# Nanobody design against a KTSC domain-containing protein

A loop phenylalanine, contacted by several residues of the starting nanobody's CDR3, was the most distinctive feature of this site on a KTSC domain-containing protein from Flavobacteriaceae. However plausible they seem, the structures and binding effects described here were computed, not measured.

Target sequence: MKAMRWVTYPLSQPEESGLYVVNFKTHNVYMTVLSFFDKNTKKWYDSNDREKLIEGINAFNPFKITYYVHP

Starting nanobody: EVQLVESGGGVVQPGGSLRLSCAASGFTSGFIIDYWYRQAAGIERELIASINSFGNTNYVDSVKGRFTISRDNSENTMYLQMNSLRAEDTGLYYCARLVIIYEDEEDNRAEAYRYWGQGTLVTVSS

A model of the two together, with the target as the first chain:
């Protein structure tokens, strides 16, 4: 099984807008989810709602998601 | 082709316990993150716990210390042990799976697939 690779954010940033696997931390909560990065605004959004910001991103997997399928 | 089926919901008094199960079927060859979500009436679905392929677990503050997520790989089943239940824990509980398939490290590309169960109802009432 391939290990999850993490890059520290905001020290490093995705070069492209797109979906990435991210880790976020708020207070004592941290979770791994999909998130959309907009390279022009430098903000992260919910994978299904581009109007919902995700705060507290501290790391991302550098592999850009090129296909995303959900019901 | 992954299917997720929740079970174990029911009616319980405050302070009681329930164990939810999420049985998975279908092929999974990528990196997996399994989740529990819950949804109270009139509220958006809330992520409450996760467990990844390495067994790392995470919880939101409202359930931390009371709920335990686990997985039995031999049975392809994820569990949520819920203790010290409160009225505010009432809702539909959904399991979800995110599968990440890494294609080529040189291209840094991956595919993501998200699957949902149908939900199991938990009612905590005095």
């Amino acid at each position: 099984m391939k290990a999850m690779r993490w890059v520290t954010y905001p020290l490093s940033q995705p070069e492209e807008s797109g979906l990435y696997v991210v880790n976020f931390k708020t207070h004592n909560v941290y979770m791994t989810v999909l998130s959309f990065f907009d390279k022009n605004t430098k903000k992260w959004y919910d994978s299904n709602d581009r109007e919902k910001l995700i705060e507290g991103i501290n790391a991302f997997n550098p592999f850009k998601i090129t296909y995303y399928v959900h019901p | 082709e992954v299917q997720l089926v929740e079970s174990g919901g029911g009616v319980v008094q405050p302070g009681g316990s329930l164990r939810l199960s999420c049985a998975a079927s279908g092929f999974t060859s990528g990196f997996i993150i399994d989740y529990w979500y819950r949804q109270a009436a009139g509220i958006e679905r809330e992520l409450i716990a996760s467990i990844n392929s390495f067994g790392n677990t995470n919880y939101v503050d409202s359930v931390k210390g009371r709920f335990t997520i686990s997985r039995d790989n031999s049975e392809n089943t994820m569990y949520l042990q819920m203790n010290s239940l409160r009225a505010e824990d009432t809702g539909l509980y959904y399991c979800a799976r995110l599968v990440i398939i890494y294609e080529d490290e040189e291209d840094n590309r991956a595919e993501a697939y998200r699957y949902w169960g149908q939900g199991t109802l938990v009612t905590v009432s005095s």

Numbering runs sequentially along each chain, without an antibody scheme. At the start, CDR3 lay against target F63 and the adjoining backbone, while CDR1 and CDR2 met the target's N-terminus and its strand around M31. Each variant was compared with the parent sequence, the best design up to that point, and its replacements were kept only where stated.

## 1. Positions 31 and 58

Replacing F with L at position 31 and N with L at position 58 made predicted binding weaker. In the parent sequence, F31 of CDR1 had rested on target M4, and N58 of CDR2 on target Y30 and M31. Neither leucine could be placed reliably, so the contacts offered no explanation.

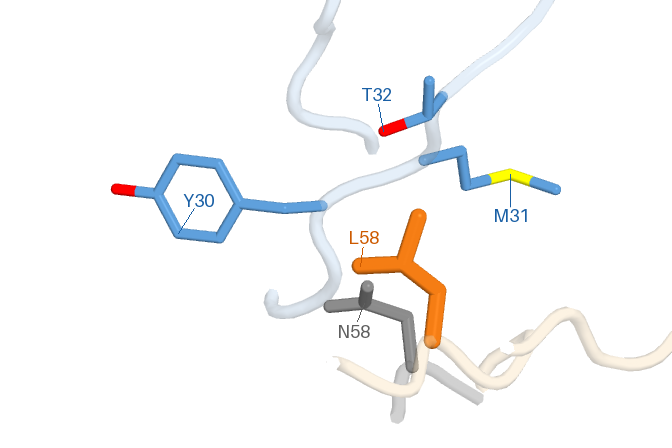
N to L at position 58, with the old side chain gray, the new one orange, and target Y30, M31 and T32 blue. In every panel, a dashed line is a polar contact in that particular model; the discussion ignores those that don't recur across predictions.

## 2. Positions 58 and 105

With N to M at position 58 and E to K at position 105, predicted binding was weaker. The methionine touched target M31 but not Y30, while the CDR3 lysine gave up a salt bridge to target K2 and contact with F63. Binder F54 and K64 also lost contacts, and either replacement could have been responsible.

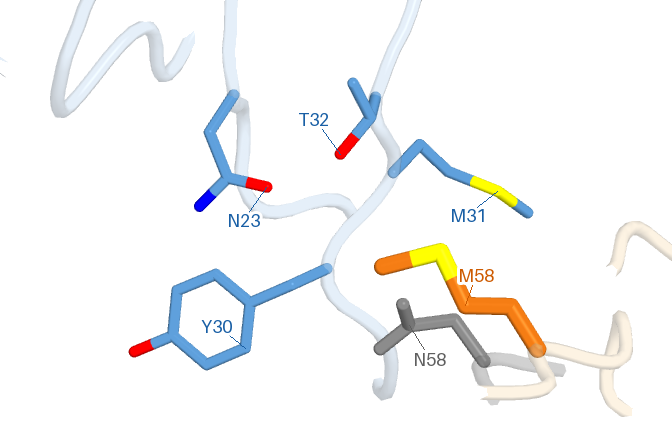
N to M at position 58, beside target N23, Y30, M31 and T32.

## 3. Positions 59 and 102

Y to F at both positions 59 and 102 gave much stronger predicted binding, and this variant became the parent sequence. Binder residue 59 only grazed the target in either form. In CDR3, residue 102 lost its hydrogen bond to target N61 and its contact with K2, but stayed against N61 and F63 and reached M4. A ring without a hydroxyl may have suited these largely nonpolar neighbours better, although that replacement was not tested alone.

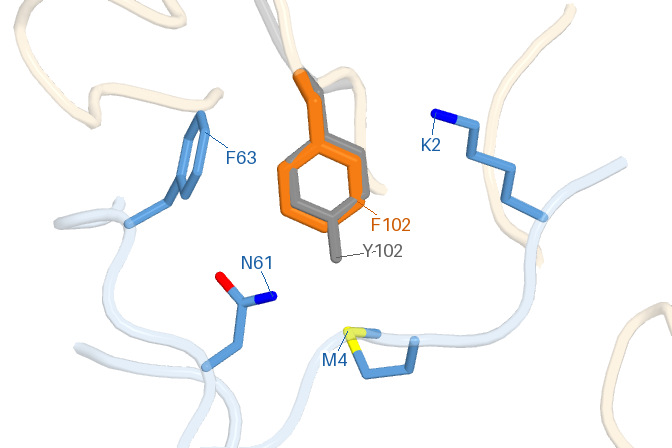
Y to F at position 102, among target K2, M4, N61 and F63.

## 4. Positions 109 and 114

The variant with R to P at position 109 and R to Y at position 114 had much weaker predicted binding. Proline removed a salt bridge to target E16, and the flanking binder residues N108 and A110 lost their backbone hydrogen bonds to target K64. At position 114, a hydrogen bond to target Y67 disappeared, and backbone pairing moved from target Y68 and H70 to V69. Proline, rigid and lacking an amide hydrogen, may have distorted this stretch of CDR3.

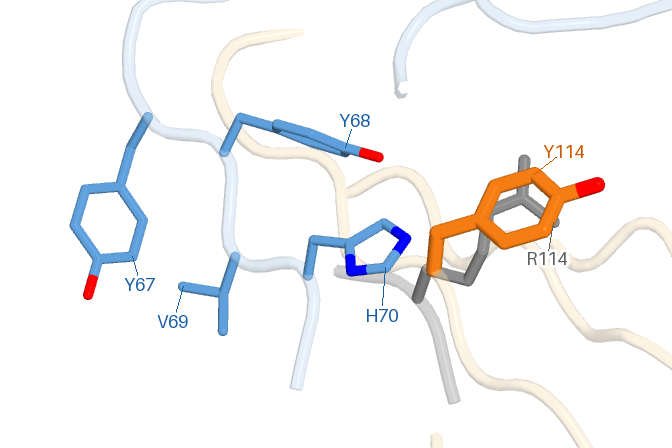
R to Y at position 114, alongside target Y67, Y68, V69 and H70.

## 5. Positions 35 and 104

After Y to W at position 35 and D to S at position 104, predicted binding was far weaker. Tryptophan preserved CDR1's hydrogen bond to the backbone of target T32, and serine lost only a glancing contact with target F63. Other binder residues lost contacts with target K2, N28 and M31, perhaps because the larger ring shifted the fit.

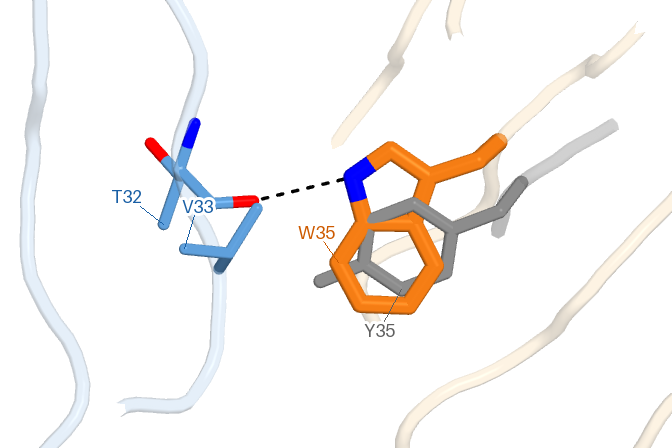
Y to W at position 35, next to target T32 and V33.

## 6. Positions 113 and 115

Y to I at position 113 and Y to G at position 115 left predicted binding about the same, and the parent sequence stayed. Between them, these CDR3 tyrosines had touched target Y68 and H70, whereas neither replacement held a contact. Gains elsewhere at target H27, V29 and V33 may have offset these and other losses.

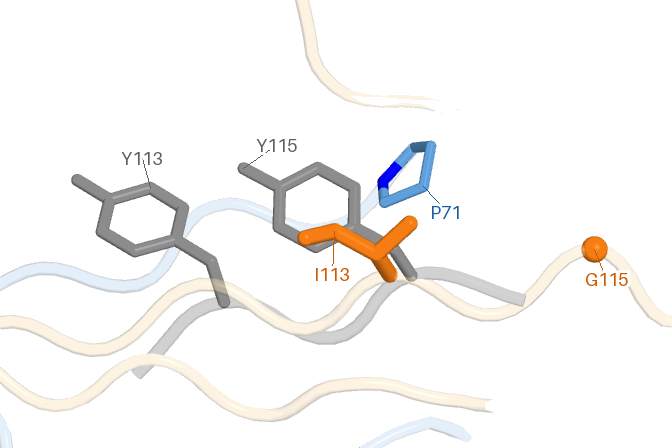
Y to I at position 113 and Y to G at position 115, with target P71 and the old binder overlaid on the new pose.

## 7. Positions 31 and 111

F to Y at position 31 and E to R at position 111 strengthened predicted binding, and both were carried forward. Binder Y31 kept an aromatic ring on target M4, while residue 111 switched from target Y68 to Y67. Arginine's flat, charged group can lie favorably against an aromatic ring, which may have helped. Binder N58 also gained a hydrogen bond to the backbone of target Y30.

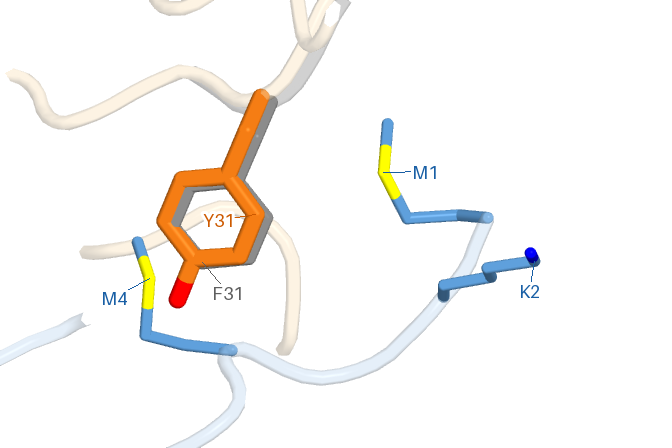
F to Y at position 31, near target M1, K2 and M4.

## 8. Positions 108 and 109

Combining N to P at position 108 with R to D at position 109 made predicted binding much weaker. Proline lost the backbone hydrogen bond to target K64 and only brushed F63. Aspartate still touched target T66 but could not form the salt bridge to E16. Placing a negative charge near that glutamate plausibly added repulsion.

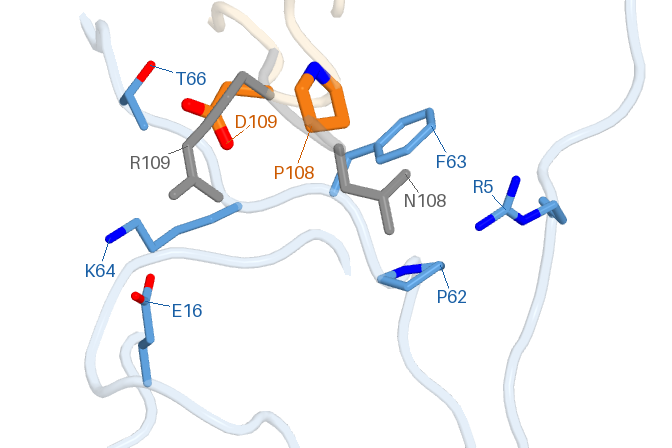
N to P at position 108 and R to D at position 109, with target E16, F63, K64 and T66.

## 9. Positions 54 and 58

F to Y at position 54 and N to V at position 58 produced stronger predicted binding and a new parent sequence. The tyrosine left target M1 but hydrogen-bonded to the backbone of K2. Valine traded its predecessor's interactions with target Y30 for contact with V29, while retaining M31. A compact, branched side chain may have suited this hydrophobic strand better than the longer leucine or methionine, though each came with a second replacement.

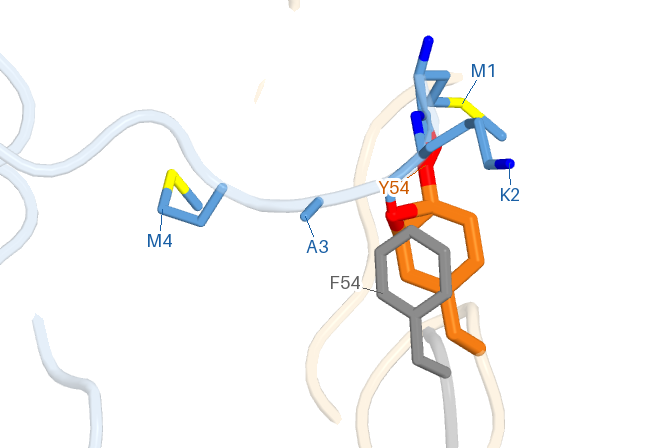
F to Y at position 54, beside target M1, K2, A3 and M4.

## 10. Positions 102 and 109

For F to L at position 102 with R to L at position 109, predicted binding was weaker. Binder L102 kept target F63 and reached M1, but lost M4 and N61, suggesting that it filled the ring's space less well. Binder L109 remained on target T66 without the salt bridge to E16.

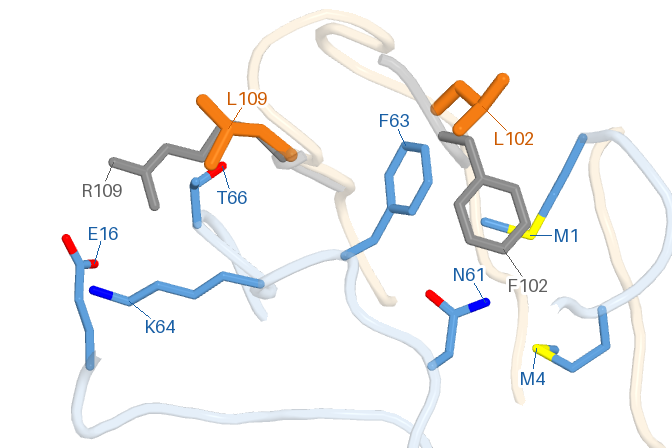
F to L at position 102 and R to L at position 109, with target M1, M4, E16, N61, F63 and T66.

## 11. Positions 31 and 54

Y to L at position 31 and Y to E at position 54 weakened predicted binding. Leucine still met target M4, but glutamate lost both the packing against target K2 and A3 and the hydrogen bond. Despite its lysine, this end of the target seemed to favor an aromatic surface over a negative charge.

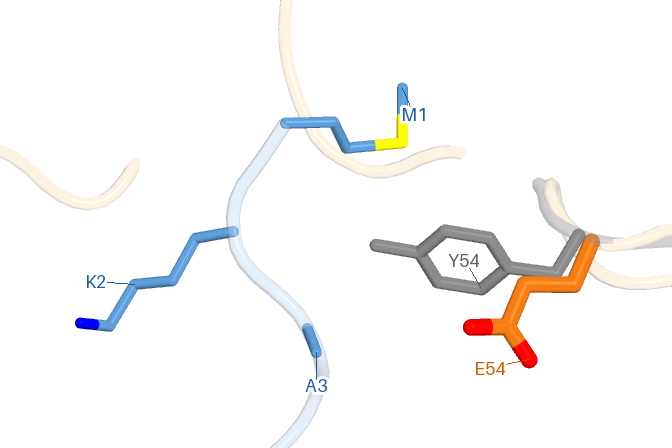
Y to E at position 54, with target M1, K2 and A3.

## 12. Positions 31 and 108

When Y to D at position 31 accompanied N to P at position 108, predicted binding was much weaker. Aspartate, short and charged, lost target M4 and was probably a poor partner for that nonpolar side chain. Proline touched target F63 but lacked the backbone bond to K64, and binder A110 came away from F63.

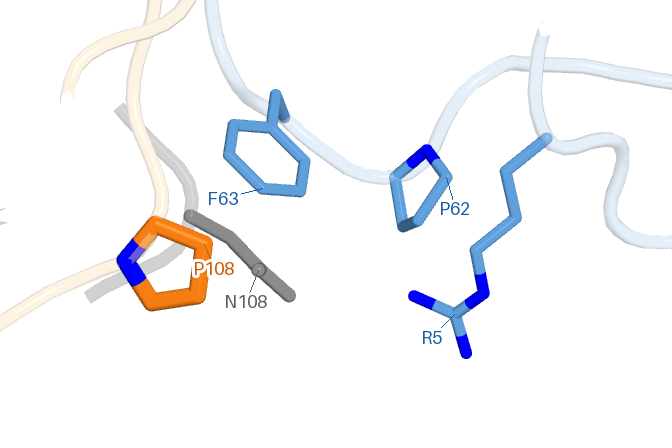
N to P at position 108, near target R5, P62 and F63.

## 13. Positions 100 and 102

I to A at position 100 and F to I at position 102 led to far weaker predicted binding. Alanine no longer reached target V21 and I65, while binder I102 exchanged target M4 and N61 for M1, keeping F63. Shrinking both CDR3 side chains probably left a hydrophobic patch underfilled.

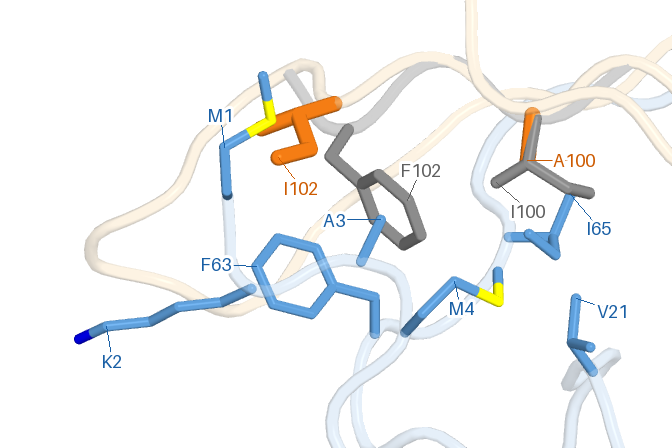
I to A at position 100 and F to I at position 102, with target M1, M4, V21, F63 and I65.

## 14. Positions 54 and 114

With Y to F at position 54 and R to K at position 114, predicted binding became stronger, and both entered the parent sequence. The restored phenylalanine regained target M1 and gave up the hydrogen bond to K2. Lysine, like arginine, lay against target Y68 and paired with the backbone of V69. These small contact differences did not clearly explain the gain.

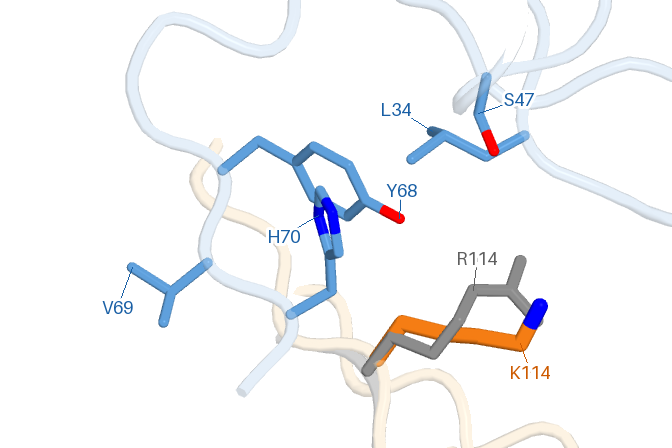
R to K at position 114, with target L34, S47, Y68, V69 and H70.

## 15. Positions 35 and 114

Y to R at position 35 together with K to T at position 114 resulted in much weaker predicted binding. Arginine only skimmed target T32 and V33, losing tyrosine's hydrogen bond and packing. Threonine kept lysine's contacts and added a hydrogen bond to target Y68, which made position 35 the likelier cause.

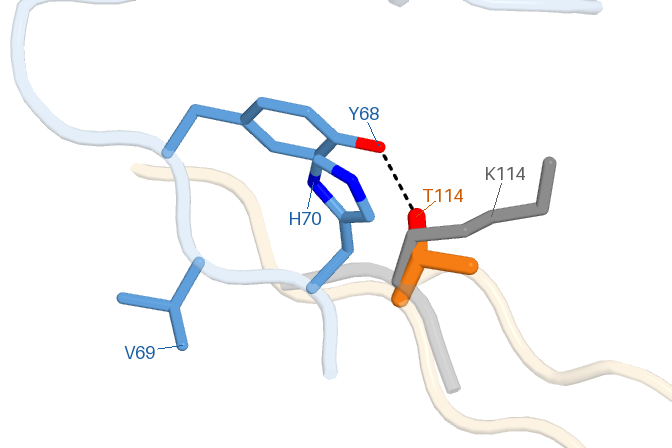
K to T at position 114, alongside target Y68, V69 and H70.

## 16. Positions 59 and 105

After F to Y at position 59 and E to R at position 105, predicted binding was essentially unchanged, and neither was kept. Binder residue 59 remained marginal to target V29 and M31. Arginine lost the salt bridge to target K2 and the contact with F63, so both appeared dispensable. The result also pointed indirectly to position 102 as the source of the gain in variant 3.

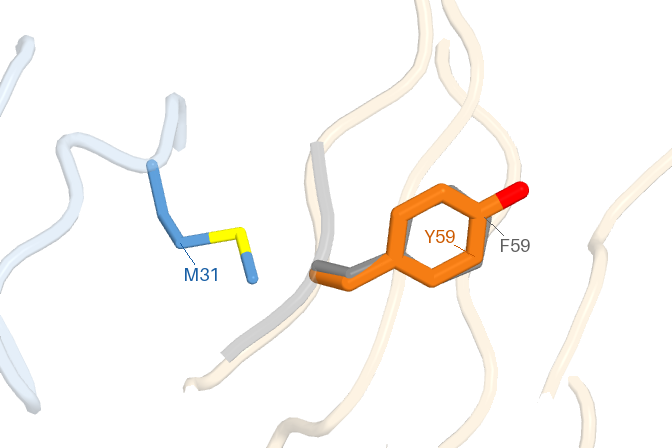
F to Y at position 59, near target M31.

## 17. Positions 50 and 59

Two CDR2 replacements, S to F at position 50 and F to G at position 59, made predicted binding far weaker. Binder F50 gained packing against target M31 and T32, glycine scarcely reached target V29, and CDR3's backbone pairing rearranged around target Y67. Crowding by the new ring or added flexibility from glycine could have outweighed the extra contact.

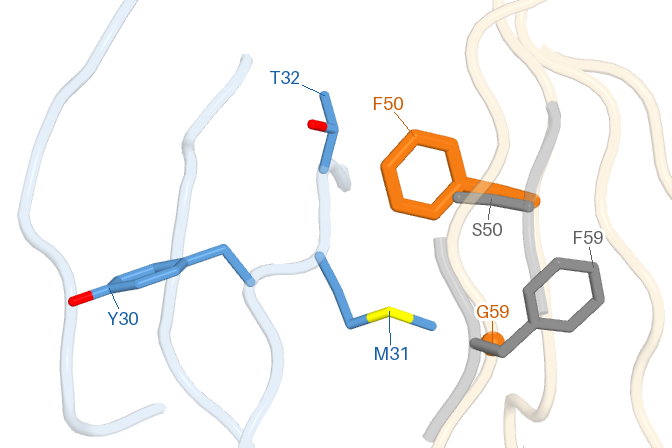
S to F at position 50 and F to G at position 59, with target Y30, M31 and T32.

## 18. Positions 108 and 109

N to P at position 108 and R to W at position 109 made little difference to predicted binding and were not adopted. The backbone bond to target K64 and the salt bridge to E16 disappeared, while the new residues still touched F63 and T66. Neither bond therefore seemed essential, though tryptophan may have compensated. This cast suspicion on the aspartates that accompanied the same proline in variants 8 and 12.

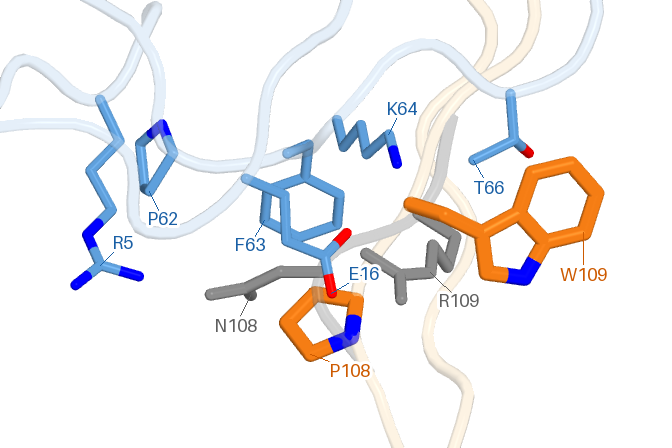
N to P at position 108 and R to W at position 109, with target E16, F63, K64 and T66.

## 19. Positions 102 and 115

The variant carrying F to H at position 102 and Y to M at position 115 showed much weaker predicted binding. Histidine lost target M4, N61 and F63, and methionine lost target P71. Since binder Y115 had been removed without net cost in variant 6, the more polar ring at position 102 was the likelier cause.

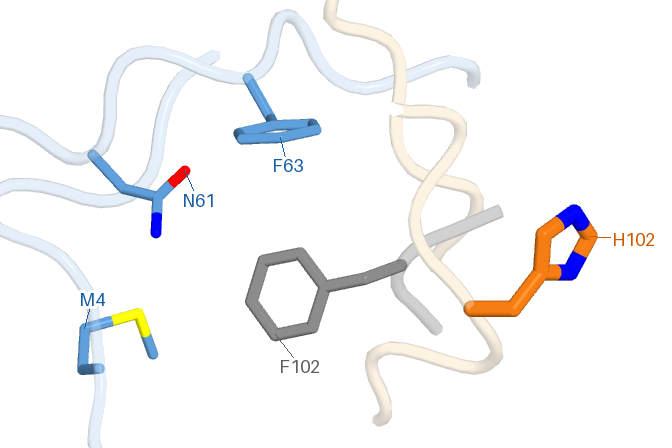
F to H at position 102, with target M4, N61 and F63.

## The final design and what the target favored

Variant 14 was the best overall, with a confidently modelled interface and much stronger predicted binding than the starting nanobody. It carried F to Y at position 31, N to V at position 58, Y to F at positions 59 and 102, and R to K at position 114.

Final nanobody: EVQLVESGGGVVQPGGSLRLSCAASGFTSGYIIDYWYRQAAGIERELIASINSFGNTVFVDSVKGRFTISRDNSENTMYLQMNSLRAEDTGLYYCARLVIIFEDEEDNRARAYKYWGQGTLVTVSS

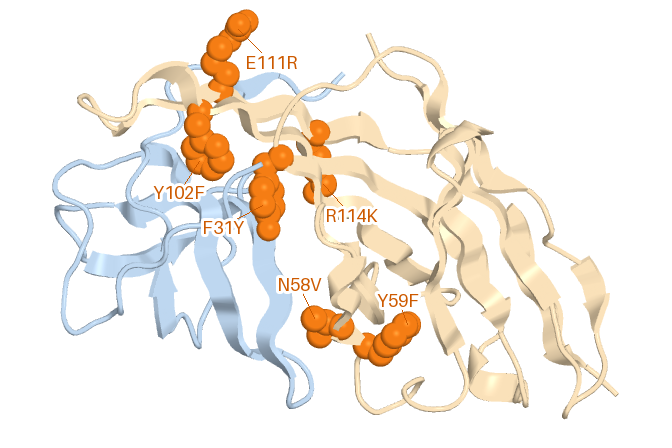
The final complex, with the target pale blue, the binder pale orange, and side chains that differ from the start as orange spheres.

Because replacements came in pairs, preferences at single positions remained inferences. The predictions favored a hydrophobic centre, with binder F102 against target M4, N61 and F63, and binder I100 on target V21. They also favored aromatic residues at binder positions 31 and 54 over the target's N-terminus. Along the target strand from V29 to V33, they preferred a compact valine at binder position 58 and a hydrogen-bonding tyrosine at 35. Binder A110, A112 and K114 supplied backbone pairing with the target between K64 and V69, whereas the salt bridges from binder positions 105 and 109 appeared replaceable.

On the binder, the predictions argued against acidic residues at positions 31, 54 and 109, aliphatic residues or histidine at 102, and tryptophan or arginine at 35. Variants with alanine at 100, proline at 109, or a bulky residue at 50 combined with glycine at 59 were also strongly disfavored.